Designing a nanobody against an ABM domain-containing protein

A methionine, its flexible, greasy side chain projecting from a helix, marks this site on a eukaryotic ABM domain-containing protein. Around it lie alanines, lysines, aspartates and a tyrosine, with strands nearby. Every structure and binding outcome here is computed, not measured.

Target: MGTGVFVTVTVPADKVEEFLKVMEADVKGSRAEKGCQRFDLLDLGDNKFSFYEVYEDADAMAHHKTLPHYKGWADFKAANMDTVGASQTVVKFATAGPFP

Starting nanobody: EVQLVESGGGLVQAGESLRLSCAASGSLDDHDFVGWYRQPPGKQREGVAAITSGGTAYYAESVKGRFAISKANAKNTVYLQMNSLRPEDTAVYYCKVTTFLDGYWGQGTQVTVSS

Modelled complex:
């Protein structure tokens, strides 16, 4: 049973280039994790982005948070606490059917 | 859930220093960052400084070189050392813990800097 999160953030126009570099590392690193089943960056328009993330279980999700590519994302949020950090919303879910 | 209590605020004169503390009721090991925010009279709340779980600090331009954020993980406490205080630093100061899923705010502590 997969465990997932759907994260949405809004990024200031002058920070989008840096954000995409940080997220390229996070996406690539996350997809290489043994327990990560999905990690997709979605462009919603108007500098709004979502991350669709699925892990095989809670332990895999906890492991993800210890890795350098996640810490790079956490650092970017901290550096942009009033904008990117403040905009973050998270929806938790479980996969409902065949996955992938 | 983590409860946060700020302390160390008060009335000081311009040029003086204060040290704010943010004590957490539980472990901060599973957080992205802890931030200090301030709300000046009649203005919106603004970010002041942040420290990540790994210890990296970030600062608003208006406080760089004057404020220093630090943490004592064994005490689940984050500090804000405020030096060379100015009247424009007058505000209610809040700490906030940002995690993977949630954010938690403290109740705030008043800092007043007289000219």
């Amino acid at each position: 049973m997969g465990t997932g999160v759907f994260v949405t953030v809004t990024v200031p126009a002058d920070k989008v280039e840096e954000f995409l570099k940080v997220m390229e590392a996070d996406v690539k690193g996350s997809r290489a994790e043994k327990g990560c089943q999905r990690f997709d960056l979605l462009d919603l328009g108007d500098n709004k982005f979502s991350f669709y993330e699925v892990y095989e279980d809670a332990d895999a999700m906890a492991h993800h948070k210890t890795l350098p590519h996640y810490k790079g994302w956490a650092d970017f949020k901290a550096a942009n606490m009033d904008t990117v950090g403040a905009s973050q919303t998270v929806v938790k879910f479980a996969t409902a059917g065949p996955f992938p | 859930e983590v409860q946060l209590v700020e302390s160390g605020g008060g009335l000081v004169q311009a040029g003086e220093s204060l040290r704010l503390s943010c004590a957490a009721s539980g472990s901060l090991d599973d957080h992205d960052f802890v931030g200090w925010y301030r709300q000046p009279p009649g203005k919106q709340r603004e970010g002041v400084a942040a420290i990540t779980s790994g210890g990296t600090a970030y600062y608003a331009e208006s406080v760089k070189g004057r404020f220093a954020i630090s943490k004592a993980n064994a005490k689940n406490t984050v500090y804000l050392q405020m030096n060379s205080l100015r009247p424009e630093d007058t505000a209610v100061y809040y700490c906030k813990v940002t995690t993977f899923l949630d954010g938690y705010w403290g109740q705030g502590t008043q800092v007043t800097v007289s000219s």

Numbering is sequential along each chain, not by an antibody scheme. Each step alters the nanobody and is compared with the reference, the best design so far. Changed residues are the binder's, and the partners they touch are the target's.

Problem. In CDR2, A50 rests on target A78 and M81. In CDR3, T99 grazes K77 and Q88, and L101 meets K92. Would A50→F/T99→R/L101→V count as affinity-maturing?

Solution. No, predicted affinity erodes sharply, and no reliable complex emerges. Phenylalanine may crowd the helix, or arginine repel K77, but the causes cannot be separated.

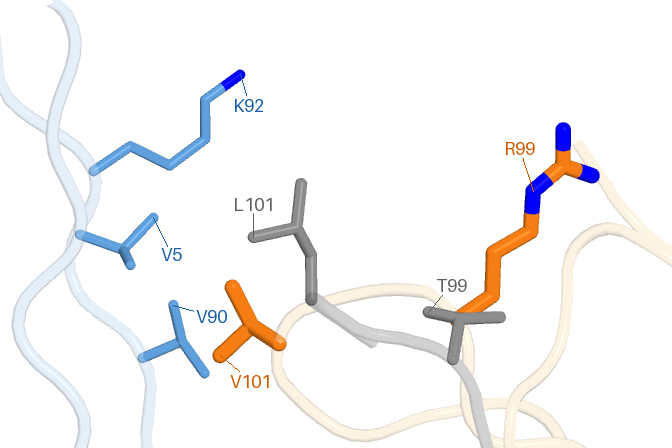
L101→V and T99→R overlaid on the reference pose near V5, V90 and K92, with old side chains gray, new ones orange and target residues blue. Each close-up shows one of several predicted models, with close polar atoms joined by dashes; the description keeps to bonds found in a majority of the models.

Problem. F33 in CDR1 lies against target K77, A78 and M81, beside A50, while T52 in CDR2 touches D75. Does F33→D/A50→S/T52→H retain, exceed or fall short of the reference's binding?

Solution. Predicted binding falls far short, with no dependable placement. Putting a charge and a hydroxyl against a largely nonpolar patch is a plausible cause.

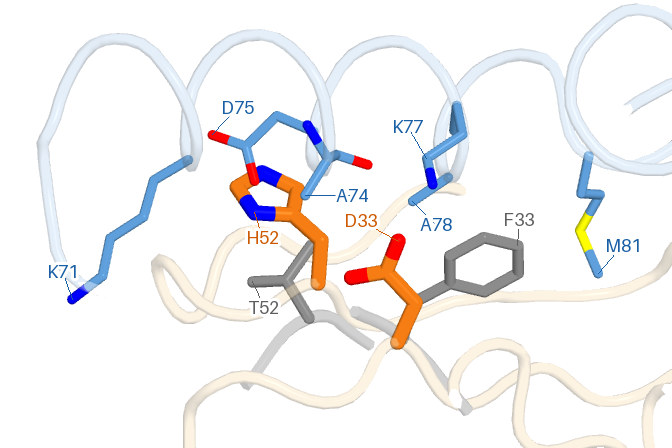
F33→D and T52→H overlaid on the reference pose near D75, K77, A78 and M81.

Problem. D32 in CDR1 hydrogen-bonds to target Y70, contacts A74 and forms a salt bridge with K77. How does D32→G affect recognition?

Solution. Predicted recognition suffers badly, and the binding position becomes uncertain. Glycine has no carboxylate to offer the tyrosine or lysine, so this aspartate probably anchors the loop.

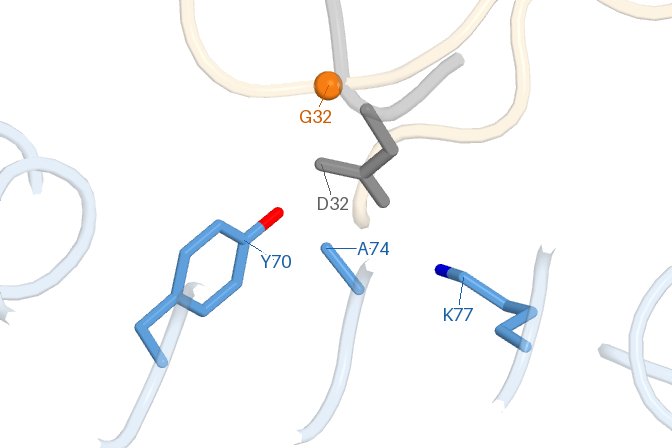
D32→G near Y70, A74 and K77.

Problem. Y58 in CDR2 covers target A78 and A79. In CDR3, F100 sits among V5, M61, K65 and Y70, and L101 meets K92. Would Y58→H/F100→M/L101→A mature affinity?

Solution. Yes, predicted affinity improves, and this becomes the reference. H58 keeps the alanine contacts and hydrogen-bonds to D75. M100 nestles against M61, K65 and Y70, its backbone bonding to Q88, while A101 touches V90. Binder D102 gains a salt bridge to K92, though binder D30 loses one to K65. The new polar pairings may help, but no single change can claim the credit.

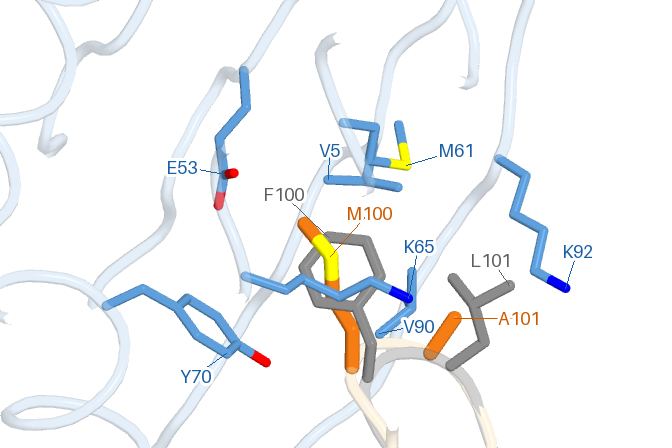
F100→M and L101→A near V5, M61, K65, Y70, V90 and K92.

Problem. H31 in CDR1 makes no lasting target contact. Does H31→V retain, exceed or fall short of the reference's binding?

Solution. It exceeds it in the prediction and is carried forward. Valine makes no lasting contact either, so the interface does not explain the gain. An effect on loop shape is possible.

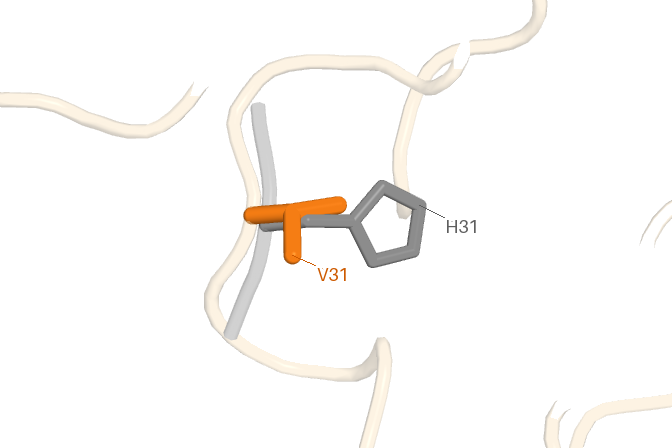
H31→V, with no target residue close enough to draw.

Problem. A50 sets its methyl group against target A78 and M81. What does A50→T do to recognition?

Solution. Predicted recognition suffers. Threonine keeps both contacts and hydrogen-bonds to the A78 backbone, but binder F33 and framework Y37 lose M81, and H58 loses its bond to D75. The branched side chain seems to wedge its neighbours away, costing more than it adds.

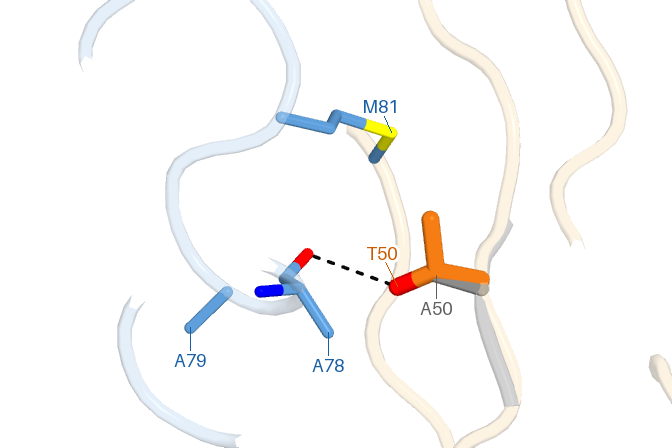
A50→T near A78, A79 and M81.

Problem. D32 engages target Y70 and K77, F33 covers K77, A78 and M81, and T52 touches D75. Is D32→S/F33→L/T52→K affinity-maturing?

Solution. No, predicted affinity drops steeply, leaving no trustworthy complex. Lysine might pair with D75, but giving up both the carboxylate and the aromatic ring probably outweighs that.

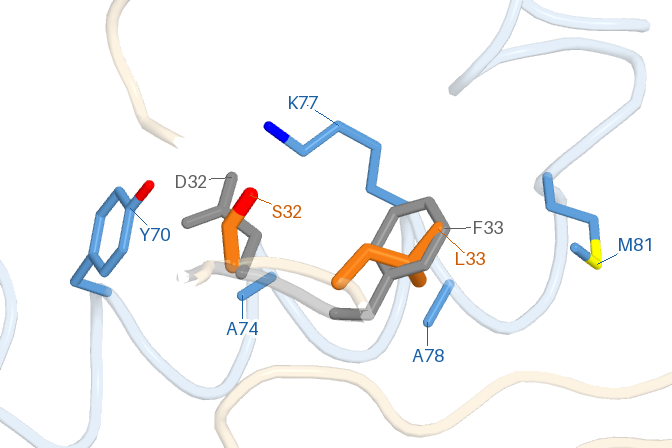
D32→S and F33→L overlaid on the reference pose near Y70, K77, A78 and M81.

Problem. D102 in CDR3 forms a salt bridge with K92 on a target strand. Does D102→G match, exceed or fall short of the reference?

Solution. Predicted binding falls short. Glycine only brushes Q88 and V90, and a new backbone hydrogen bond from binder T99 to Q88 apparently cannot replace the charge pair.

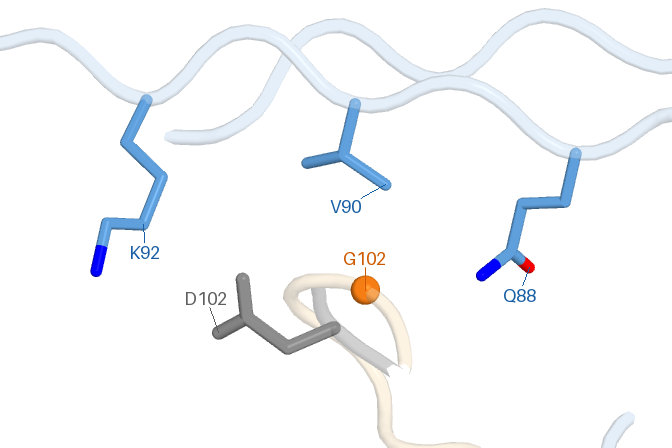
D102→G near Q88, V90 and K92.

Problem. The ring of F33 spans target K77, A78 and M81. How does F33→Q affect recognition?

Solution. Predicted recognition suffers greatly, with no settled binding position. This change stands alone, so position 33 itself matters. A flexible amide probably cannot cover the methionine, alanine and lysine stem as a flat ring does.

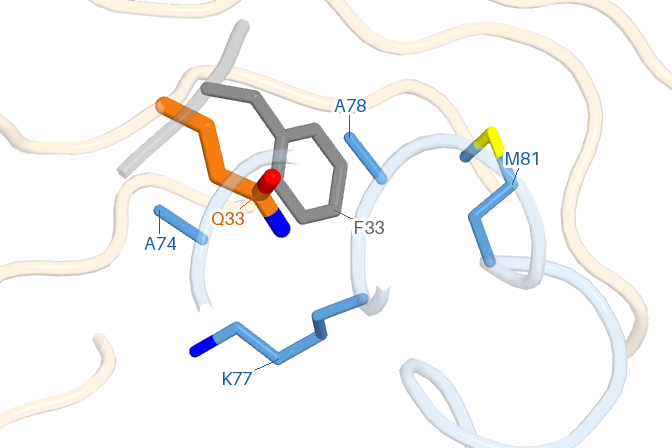
F33→Q near A74, K77, A78 and M81.

Problem. H58 bonds to target D75, M100 lies among Y55, M61, K65 and Y70, and D102 pairs with K92. Would H58→N/M100→E/D102→F mature affinity?

Solution. No, predicted affinity erodes severely. N58 keeps the alanines but loses D75, and F102 merely skims V90. E100 touches Y70 and hydrogen-bonds to H64, but approaches negatively charged E53. Binder Y37 and T99 gain hydrogen bonds involving backbone at M81 and Q88, which seem poor compensation for repulsion and lost pairings.

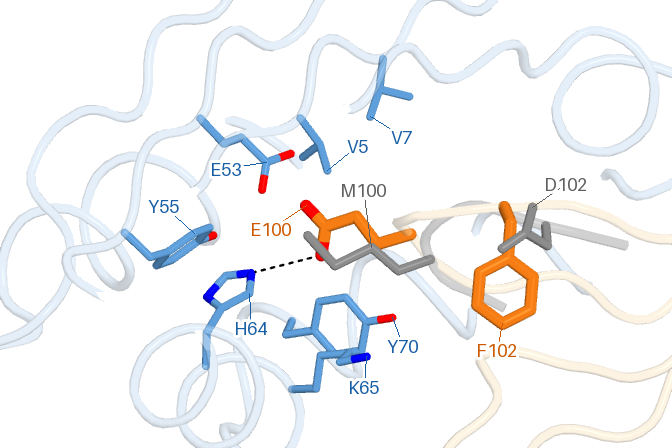
M100→E and D102→F with E53, Y55, H64, K65 and Y70.

Problem. F33 covers the patch around target M81. In CDR3, T98 grazes K77, and T99 grazes K77 and Q88. Does F33→M/T98→Q/T99→N retain, exceed or fall short of the reference's binding?

Solution. Predicted binding falls far short, and no convincing complex forms. Hydrophobicity alone may not suffice at 33, although the threonine changes could also be responsible.

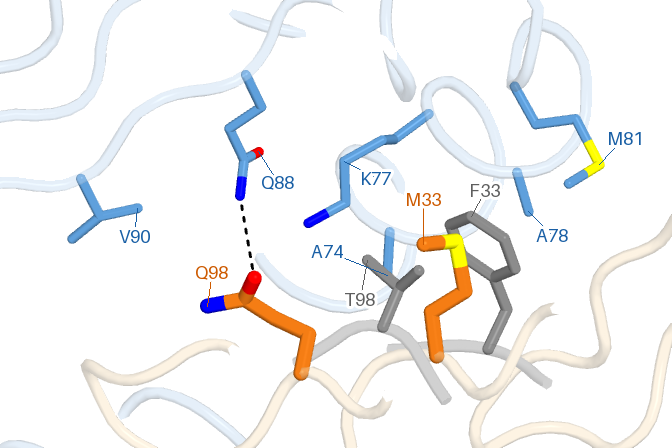
F33→M and T98→Q near K77, A78, M81 and Q88.

Problem. A101 now only skims target V90 and K92. What does A101→L do to recognition?

Solution. Predicted recognition improves, and this becomes the reference. The restored leucine reaches V5 on a target strand, probably burying nonpolar surface that alanine cannot. The earlier three-change gain may thus have come despite its alanine.

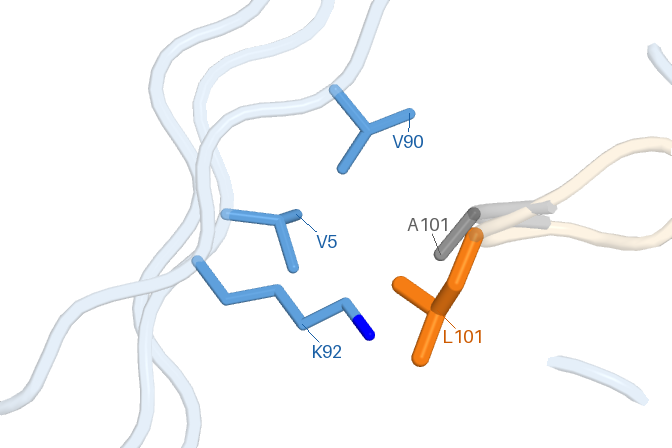
A101→L near V5, V90 and K92.

Problem. T56 in CDR2 has only glancing contact with target D75. Is T56→S affinity-maturing?

Solution. No, predicted affinity stays essentially flat, and the reference keeps threonine. Serine grazes D75 in the same way, suggesting that the methyl group contributes little.

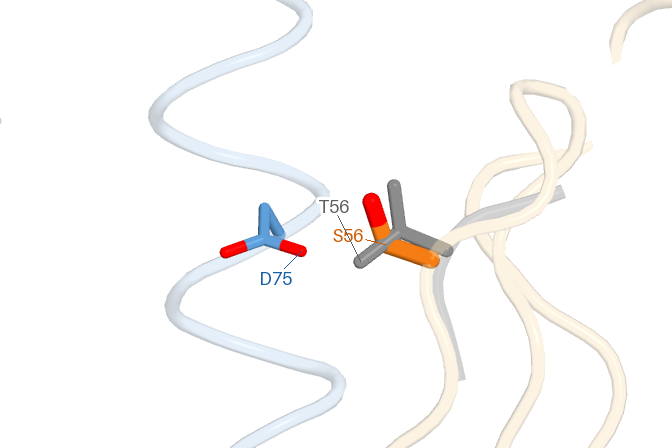
T56→S near D75.

Problem. In the current reference, D30 in CDR1 again pairs with target K65, F33 covers the M81 patch, and L101 touches V5. Does D30→L/F33→W/L101→I retain, exceed or fall short of its binding?

Solution. Predicted binding falls far short, without a credible placement. Tryptophan may be too large and leucine cannot form a salt bridge, but neither effect is isolated.

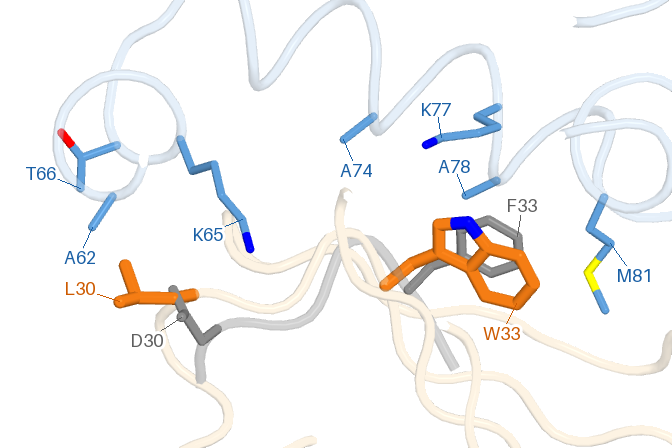
F33→W and D30→L near K65, K77, A78 and M81.

Problem. D32 holds target Y70 and K77, A50 rests on A78 and M81, and L101 meets V5. How does D32→L/A50→Y/L101→V affect recognition?

Solution. Predicted recognition suffers heavily, and the model cannot place the nanobody reliably. Carboxylate loss at 32 and crowding at 50 both fit the earlier single changes.

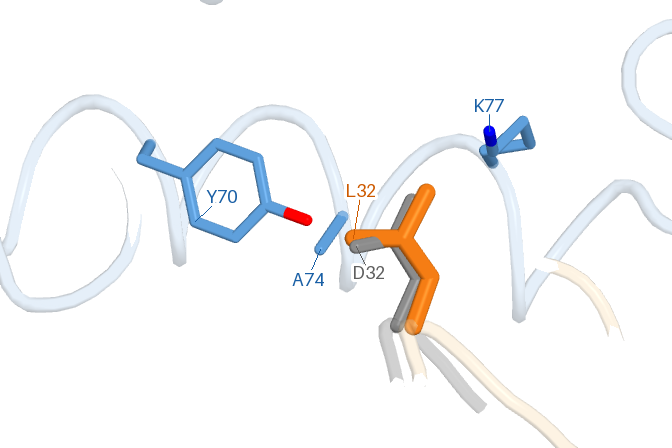
D32→L near Y70, A74 and K77.

Problem. G35 in CDR1 lies just within reach of target M81. Would G35→N mature affinity?

Solution. No, predicted affinity erodes sharply. Asparagine presses on M81, while binder Y37 trades its packing there for a hydrogen bond to the M81 backbone. These shifts hardly explain so large a loss, but glycine may leave room the methionine needs.

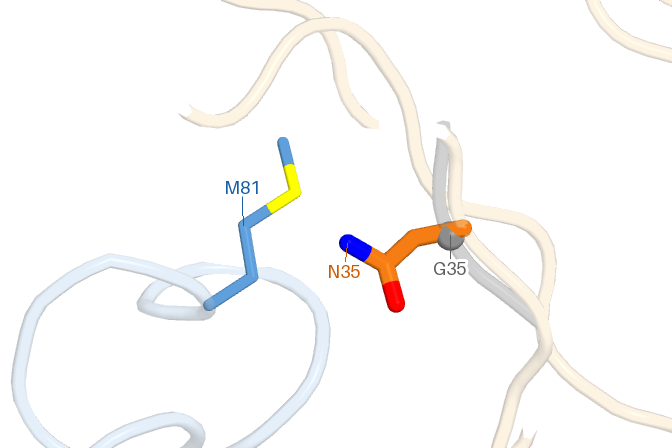
G35→N beside M81.

Problem. D30 pairs with target K65, L101 touches V5, and D102 pairs with K92. Does D30→K/L101→F/D102→E retain, exceed or fall short of the reference's binding?

Solution. Predicted binding falls short. F101 reaches V5, M61 and K92, but neither K30 nor E102 holds a steady contact, and binder M100 loses Y55 and H64. The lost salt bridges probably outweigh the ring's wider reach. In this combination, keeping the charge at 102 does not keep the pairing.

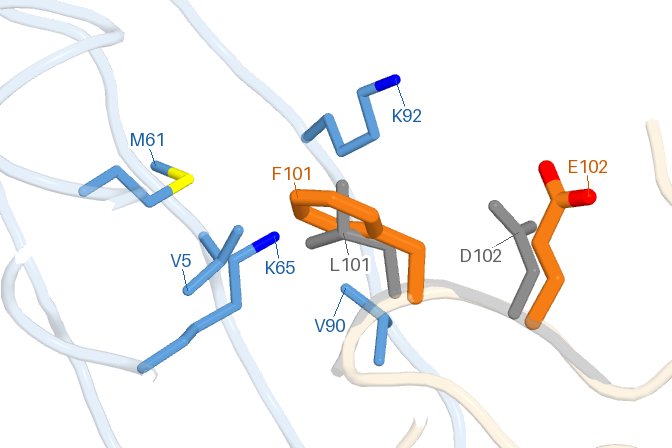
L101→F and D102→E with V5, M61, K65, V90 and K92.

The best design overall is the one produced by A101→L. It differs from the start by H31→V/Y58→H/F100→M and is predicted to bind far better, with a confidently modelled interface.

Final nanobody: EVQLVESGGGLVQAGESLRLSCAASGSLDDVDFVGWYRQPPGKQREGVAAITSGGTAHYAESVKGRFAISKANAKNTVYLQMNSLRPEDTAVYYCKVTTMLDGYWGQGTQVTVSS

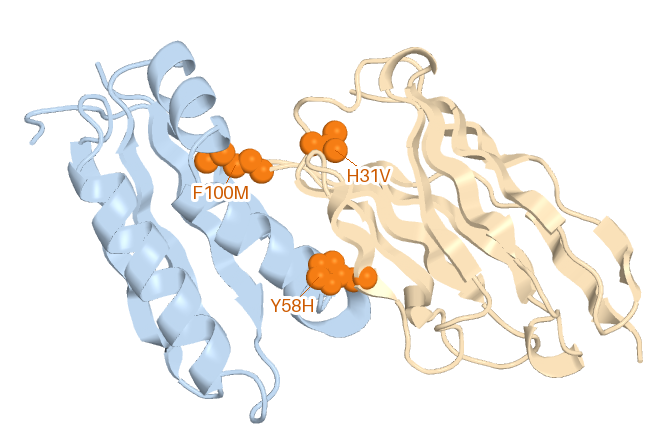
The whole final complex, with the target pale blue, the binder pale orange and side chains that differ from the start as orange spheres.

The predictions favor a close nonpolar fit around target A78 and M81: phenylalanine at binder 33, alanine at 50 and glycine at 35, with framework Y37 against the methionine and G47 making a backbone hydrogen bond to target D82. They also favor aspartates facing the target's lysines. Binder D32, holding K77 and Y70, is the most strongly supported, followed by D102 at K92. D30 at K65 is never changed alone, so its contribution is less certain.

In CDR3, the preferred design places methionine at 100 among target Y55, M61, H64, K65 and Y70, and leucine at 101 against V5. Histidine at 58 offers a hydrogen bond to D75, beside binder T52, though H58 and M100 arrive together and cannot be credited separately. Valine at 31 helps without steady contact, and 56 accepts serine or threonine.

The predictions argue against replacing F33 or D32, adding bulk at 35 or 50, putting an acid at 100 near target E53, and accepting a new hydrogen bond at the expense of packing around M81.